User: One glutamate on a helix of ribosome-binding factor A, from Pseudomonadota, meets a nanobody through its backbone, its charge and the flank of its side chain. What holds it?
The target: MSHPRDFKIAKQLKNCISEFFLIHADAPSVVIDEVIMTDRKNAQILYRLSHDMVETESSISDTHHKIEGSLAQARKFIAQELNLKAIPRLNFSILIDNDQ
The starting nanobody: DVQLQESGGGSVQAGGSLTLSCTASGLTSGINQMGWYRQAPGKERELIATIFINNRKTYKDSVQGRFIITRDNTGDNTKSTVTLQMNRLKPEDTAVYYCNTQLFGEFKATWGQGTRVTVSS

Computed backbone of the complex, before any changes:
């Protein structure tokens, strides 16, 4: 994640994925925190639940199922918005509260 | 595929400390996040601490500053160990503690038996 191109791509993906989950997906509880390119084919998408939700086994599982159900649509949206011929694999991981 | 074993639980008085361990075996290159959960009586398991592969750590507000998650991949090359150092324990921390991983859209490991922590006032 130290190459300038990786930072540019990660920023573009973060903005695009954030827009997708806000507007197009039926998962308004997913808030994108950070995108990290781990290699040219894999992006790590760090997300949070809305601050009024508690991260329990069931809420995490429900959110994962919603994300999984949206992946095909998300990849299509990203490809169109960024004019990319190949979209990296999107790997989602949950973050929880830090102070503030 | 992934097998998880928790240990280190026990009984301690308020203000005390405990260190929990989670040994993960059967790991694949796809595991990016490990987490500690706890389940108090009558409640669901809640995620309380995470460690990501780039060593980013997040904590539930109720344990921030008291609990420390670390990862140690040293040793025999067949295992990964994640620990939870629990300091200034409170009766509210009484629970069964579990670790688990989260890979690409689902939990890949079944829950272990957990390790019981009891904090008396």
């Amino acid at each position: 994640m130290s190459h300038p191109r990786d930072f540019k791509i990660a920023k573009q993906l973060k903005n695009c994925i954030s827009e997708f989950f806000l507007i197009h997906a039926d998962a308004p509880s997913v808030v994108i925190d950070e995108v990290i390119m781990t290699d040219r084919k894999n992006a790590q998408i760090l997300y949070r639940l809305s601050h009024d939700m508690v991260e329990t086994e069931s809420s995490i599982s429900d959110t994962h199922h919603k994300i999984e159900g949206s992946l095909a649509q998300a990849r299509k949206f990203i490809a169109q918005e960024l004019n990319l011929k190949a979209i990296p694999r999107l790997n989602f991981s949950i973050l929880i509260d830090n102070d503030q | 595929d992934v097998q998880l074993q928790e240990s280190g639980g026990g009984s301690v008085q308020a203000g005390g400390s405990l260190t929990l361990s989670c040994t993960a075996s059967g790991l694949t290159s796809g595991i990016n996040q490990m987490g500690w959960y706890r389940q108090a009586p009558g409640k669901e398991r809640e995620l309380i601490a995470t460690i990501f592969i780039n060593n980013r750590k997040t904590y539930k507000d109720s344990v921030q500053g008291r609990f420390i998650i670390t990862r140690d991949n040293t040793g025999d090359n067949t295992k990964s160990t994640v620990t939870l150092q629990m300091n200034r324990l409170k009766p509210e921390d009484t629970a069964v503690y579990y670790c688990n991983t989260q890979l690409f859209g689902e939990f890949k490991a079944t829950w272990g038996q957990g390790t019981r922590v009891t904090v008396s006032s």

Reply: That is target Glu57, held by the binder's framework residues Arg45 and Trp111. Numbering runs sequentially along each chain, with no antibody scheme. Every structure and binding effect here is computed, and none is measured.

User: Binder Gly105, in CDR3, has no steady target contact. Would Gly105 to Asp bind more weakly than the starting baseline, or more strongly?

Reply: Far more weakly, by prediction, with no reliable pose. The loop may need glycine's small size or backbone freedom.

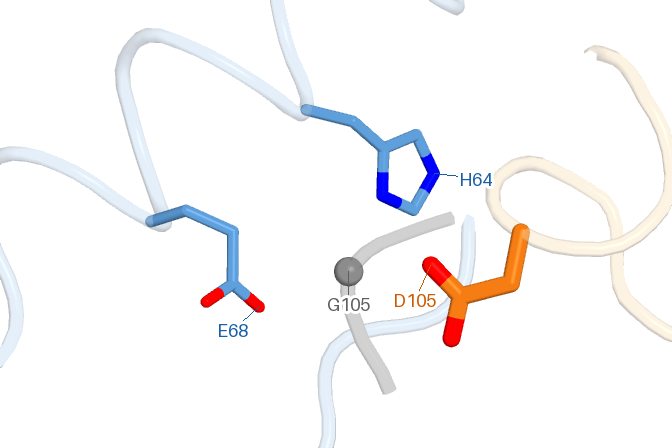
Gly105 to Asp is overlaid on the baseline pose by target His64 and Glu68, with the old residue gray, the new orange and the target blue. Here and below, any dashes link polar atoms that lie close in one sampled model; the text goes by what most predictions agree on, which may be fewer bonds.

User: Binder Asn32 hydrogen-bonds to target Gln44, Phe52 rests on target Gln44, Leu46 and Ser93, and Phe107 has no steady partner. Imagine Asn32 to Ile, Phe52 to Trp and Phe107 to Trp. How would affinity compare?

Reply: Predicted affinity is much lower, and the complex becomes uncertain. Isoleucine cannot make asparagine's side-chain bond and tryptophan could crowd the target's strands, but the effects cannot be separated.

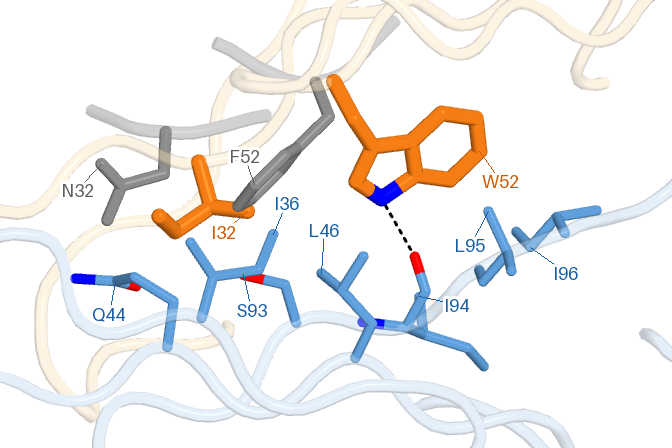
Phe52 to Trp and Asn32 to Ile appear with target Gln44, Leu46 and Ser93.

User: Binder Thr58, in CDR2, touches target Leu95, Ile96 and Asn98 and bonds to the Ile96 backbone. Does Thr58 to Arg, with Asn32 to Asp and Gly105 to Ala, help or harm?

Reply: It harms predicted binding. Arg58 keeps the Leu95 and Ile96 contacts but loses Asn98, Asp32 lets go of Gln44, and Ala105 only grazes target His64. The lost hydrogen bond is one plausible cost.

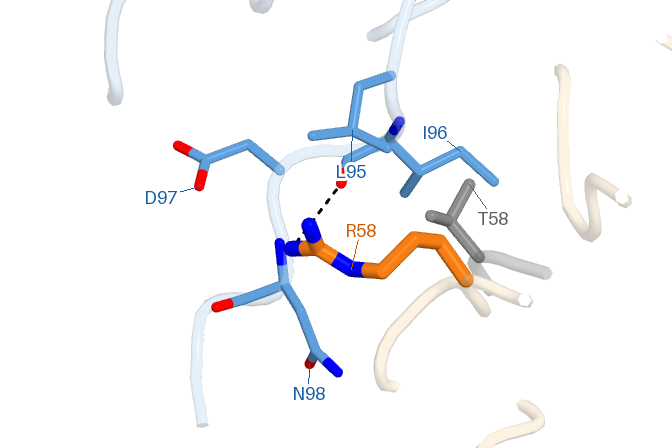
Thr58 to Arg is shown beside target Leu95, Ile96, Asp97 and Asn98.

User: Binder Gln102, in CDR3, brushes target Ile60, His64, Phe92 and Ile94. How does Gln102 to Glu change binding?

Reply: It erodes modelled binding severely. Glu102 still makes only light contact, while binder Thr58 loses its hold on Leu95 and Ile96. Placing a charge in such largely hydrophobic surroundings is probably costly.

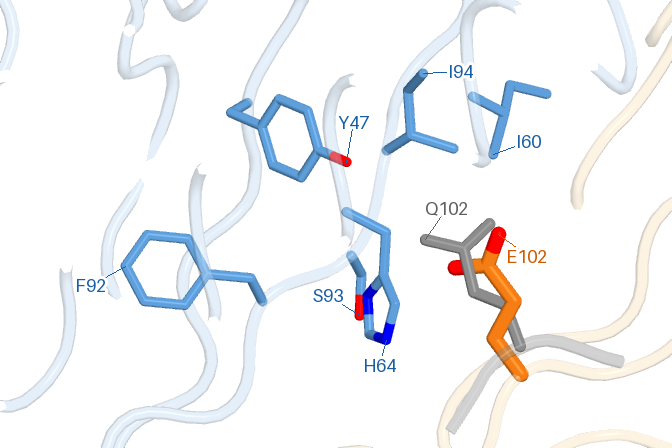
Gln102 to Glu is drawn among target Ile60, His64, Phe92 and Ile94.

User: Binder Phe104, in CDR3, leans on target Asn91. Would Phe104 to Tyr bind more weakly or more strongly?

Reply: Much more weakly, the prediction says. Tyr104 keeps Asn91 and adds a hydrogen bond to target Thr38, but binder Gln33 loses its bond to the target Ile94 backbone. The contacts do not clearly explain so large a drop.

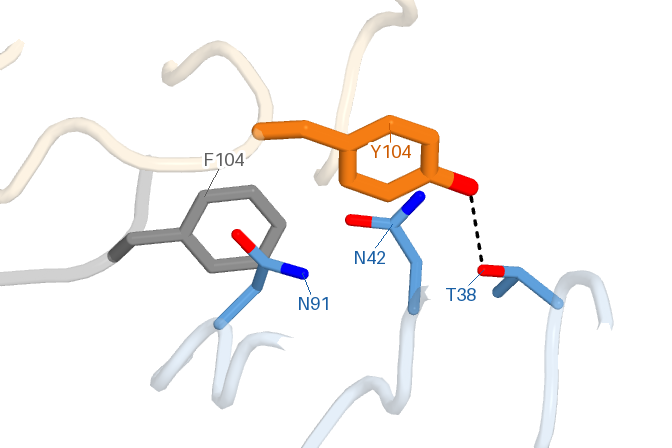
Phe104 to Tyr is shown with target Thr38, Asn42 and Asn91, the old binder overlaid on the new pose.

User: Imagine only Phe52 to Tyr, at the CDR2 ring resting on Gln44, Leu46 and Ser93. How would affinity compare?

Reply: Predicted affinity is lower. Tyr52 lies against Leu46 and Leu95, leaving Gln44 and Ser93. The added hydroxyl may displace the ring without earning a hydrogen bond.

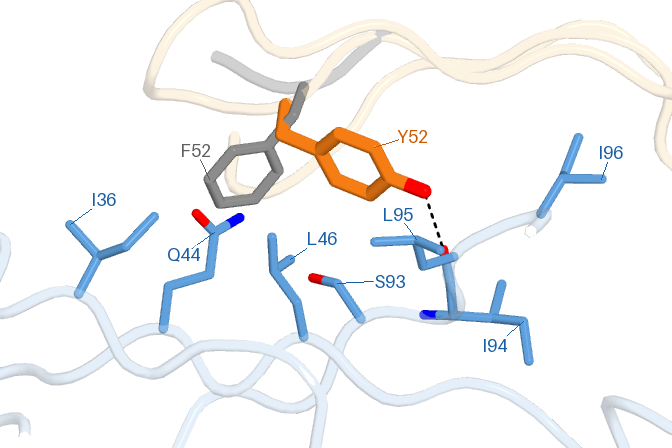
Phe52 to Tyr is drawn with target Gln44, Leu46, Ser93 and Leu95.

User: Does Gly105 to Arg, at that glycine without a steady partner, help or harm?

Reply: It greatly harms predicted binding and leaves no dependable pose. Both charges fare badly, which suggests a limit of space or loop shape.

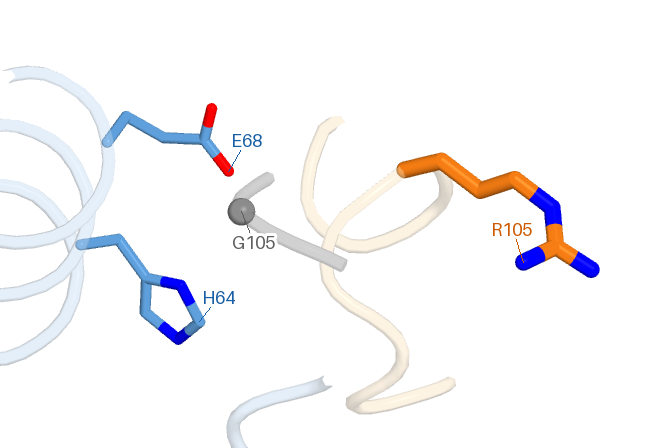
Gly105 to Arg is overlaid on the baseline pose near target His64 and Glu68.

User: Binder Tyr59 skims target Ile96, Asp97 and Asn98, Gln102 brushes the patch around Phe92, and Phe107 has no steady contact. What do Tyr59 to Arg, Gln102 to Thr and Phe107 to Met do?

Reply: They sharply erode expected binding, and no convincing complex forms. Such light original contacts do not reveal the cause.

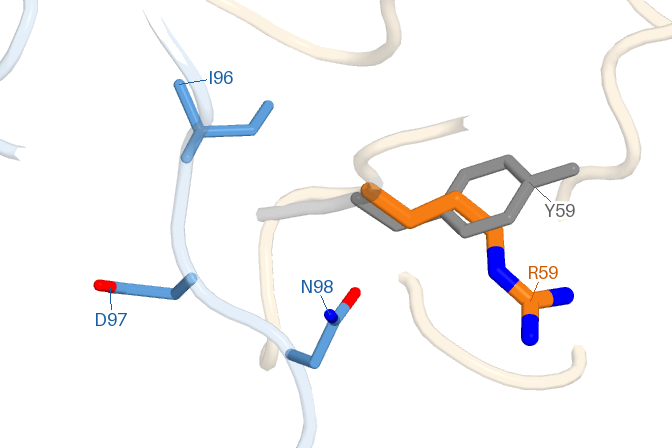
Tyr59 to Arg is overlaid on the baseline pose beside target Ile96, Asp97 and Asn98.

User: Take Tyr59 to Phe by the target's tail, Phe104 to Leu by Asn91, and Gly105 to Leu at the free glycine. Weaker or stronger?

Reply: Far weaker in the model, with the pose unresolved. Losing Gly105 is a suspect, given the single swaps there, so this says little about the other two.

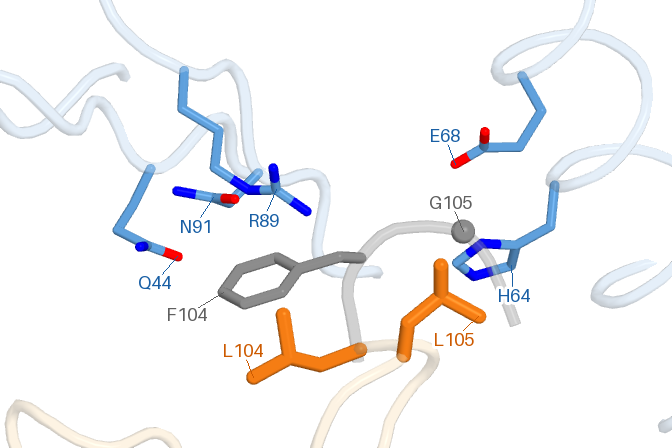
Phe104 to Leu and Gly105 to Leu are overlaid on the baseline pose near target His64, Glu68 and Asn91.

User: Binder Gln33, in CDR1, bonds to the backbone of target Ile94. Imagine only Gln33 to Glu. How would affinity compare?

Reply: Predicted affinity is higher, and this design becomes the baseline. The pose shifts, and Glu33 hydrogen-bonds to target Gln44 and Ser93. Binder Asn54 gains a bond to target Glu34, and Phe52 reaches Ile94. A carboxylate probably suits this spot because the neighboring amide and hydroxyl can both donate hydrogen bonds to it.

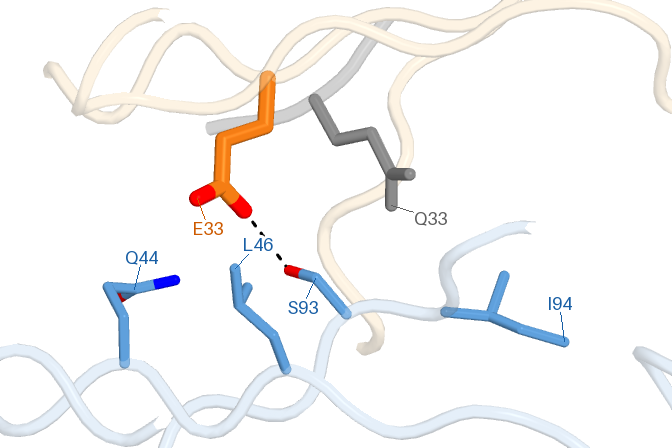
Gln33 to Glu is shown with target Gln44, Leu46, Ser93 and Ile94.

User: Now Glu33 holds those two bonds, Phe52 covers target Leu46 and Ser93 through Leu95, and Phe107 grazes His64. Do Glu33 to Trp, Phe52 to Lys and Phe107 to Tyr help or harm?

Reply: They harm predicted binding badly, leaving no trustworthy pose. Removing the carboxylate or putting a charge against the leucines could each contribute.

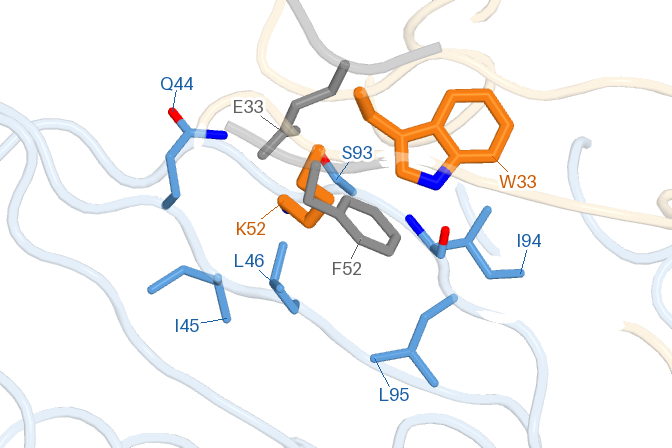
Phe52 to Lys and Glu33 to Trp are overlaid on the baseline pose by target Gln44, Leu46, Ser93 and Leu95.

User: Binder Asn54 bonds to Glu34 and touches target Ile36. Phe104 now lies against His64, Glu68 and Phe92, with a backbone bond to Phe92, while Ala109 has no steady partner. What do Asn54 to Thr, Phe104 to Leu and Ala109 to Phe do?

Reply: They boost predicted binding, and all three join Glu33 in the baseline. The pose shifts again: Thr54 keeps Ile36, Leu104 sits on Asn91, and Phe109 meets His64. Binder Asn32 gains hydrogen bonds to Gln44 and Ser93, and Phe107 now fills the patch between helix and strand. Better coverage of that patch may be the reason, though no single swap can take the credit.

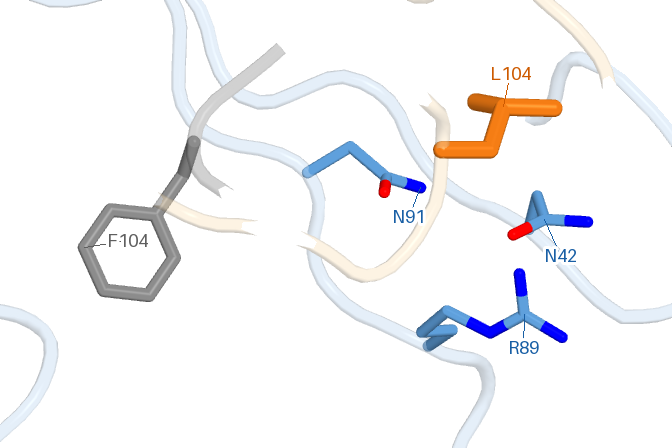
Phe104 to Leu is shown with target Asn42, Arg89 and Asn91, the old binder overlaid on the new pose.

User: Glu33 now bonds to Ser93 alone, Phe107 contacts target His64, Ile67, Glu68, Leu71 and Phe92, and Phe109 rests on His64. Would Glu33 to Val, Phe107 to Lys and Phe109 to Leu bind more weakly or more strongly?

Reply: Far more weakly, by prediction, with no settled pose. Valine cannot keep the side-chain bond, and lysine is probably a poor substitute for a ring among hydrophobic residues. Their shares of the loss are unknown.

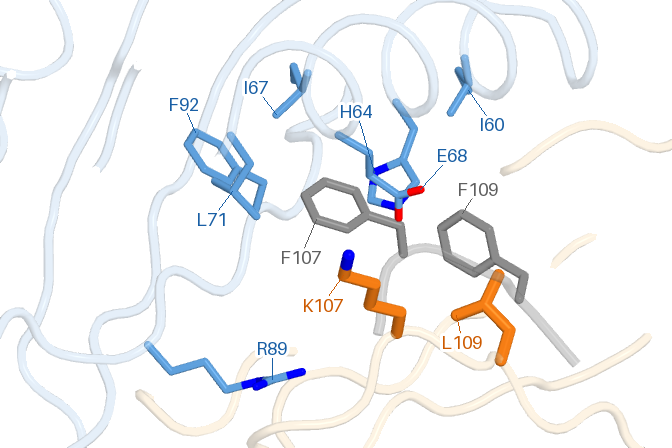
Phe107 to Lys and Phe109 to Leu appear with target His64, Ile67, Leu71 and Phe92.

User: Asn32 bonds to Gln44 and Ser93, binder Ile53 brushes Thr38 and Gln44, and Thr54 touches Ile36. Imagine Asn32 to Asp, Ile53 to Pro and Thr54 to Tyr. How would affinity compare?

Reply: Modelled affinity is much lower. Asp32 only skims its former partners, and neither Pro53 nor Tyr54 keeps a steady contact. Aspartate lacks the amide's hydrogen-bond donor, and proline may distort CDR2; either could matter.

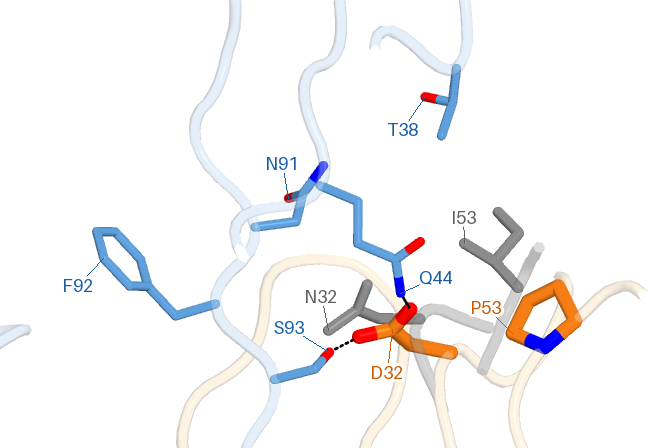
Asn32 to Asp and Ile53 to Pro are drawn with target Thr38, Gln44 and Ser93.

User: Phe52 lies on Leu46, Ser93 and Leu95, Thr58 holds Leu95 and Ile96, and binder Lys108 has no steady contact. Do Phe52 to Ala, Thr58 to Ser and Lys108 to Glu help or harm?

Reply: Neither, really: predicted binding is about the same, and the baseline stays. Ala52 makes only faint contact, Ser58 keeps the packing and the Ile96 backbone bond, and Glu108 remains free. The ring at 52 seems dispensable here, though new Asn32 contacts with Asn91 and Phe92 may compensate.

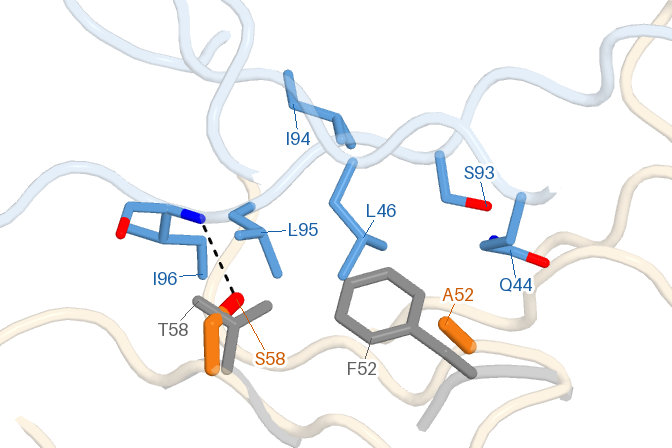
Thr58 to Ser and Phe52 to Ala are shown with target Leu46, Ser93, Leu95 and Ile96.

User: Binder Arg56 forms salt bridges with target Asp33 and Glu34, touches Leu46 and Leu95, and sits near target Arg48. Phe52 lies on the strands, and Phe107 fills its patch. What do Phe52 to Asn, Arg56 to Met and Phe107 to Trp do?

Reply: They leave expected binding roughly as is, so the baseline stays. Asn52 touches only Ser93, and Met56 keeps both leucines. Trp107 holds the patch except for Leu71 and adds a hydrogen bond to His64 involving the backbone. Losing the salt bridges may be offset by relief from Arg48's like charge.

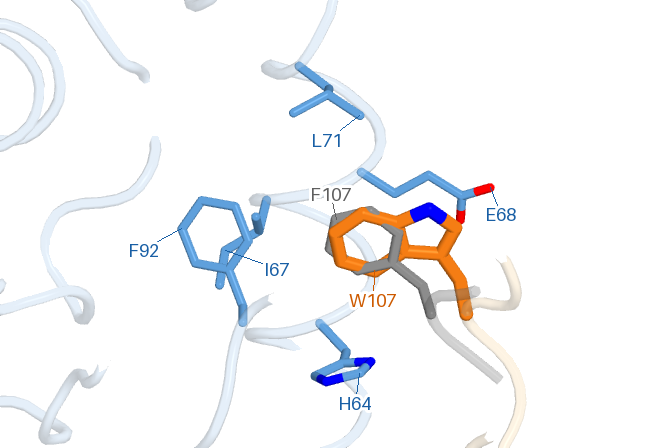
Phe107 to Trp is drawn among target His64, Ile67, Glu68, Leu71 and Phe92.

User: Which design is best overall?

Reply: The one carrying Gln33 to Glu, Asn54 to Thr, Phe104 to Leu and Ala109 to Phe. It is predicted to bind far better than the start, with a confidently modelled interface.
Its sequence: DVQLQESGGGSVQAGGSLTLSCTASGLTSGINEMGWYRQAPGKERELIATIFITNRKTYKDSVQGRFIITRDNTGDNTKSTVTLQMNRLKPEDTAVYYCNTQLLGEFKFTWGQGTRVTVSS

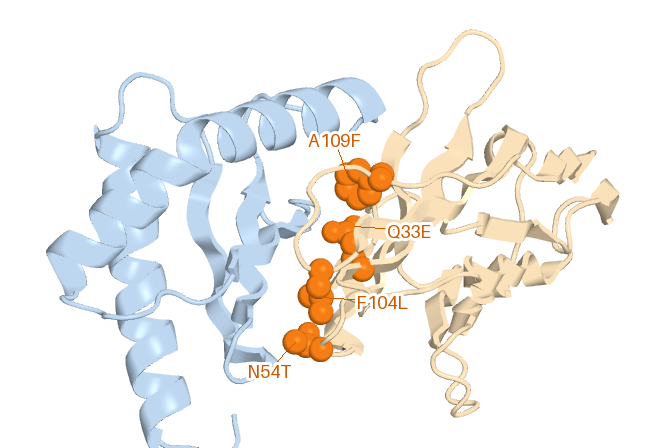
The whole final complex shows the target in pale blue, the binder in pale orange and the changed side chains as orange spheres.

User: What does this target want from a binder?

Reply: The predictions favor polar side chains facing target Gln44 and Ser93: asparagine at binder position 32 and glutamate at 33, the only swap to improve the design on its own. They favor an aromatic ring at 107 against the His64, Ile67 and Phe92 patch, with Phe109, Leu104 and Thr54 supported as a group. Threonine or serine at 58 keeps the bond to the Ile96 backbone. Binder Tyr37, Glu44, Arg45, Leu47 and Trp111 hold the target from Glu55 to Ile60, although no swap tests them.

Positions 52, 56 and 108 look more forgiving, at least in combination. The predictions argue against replacing Gly105, putting glutamate at 102, or putting tyrosine at 52 or 104, all judged on the starting design. Every design that replaces Asn32 or Glu33 also fares worse, though always alongside other swaps.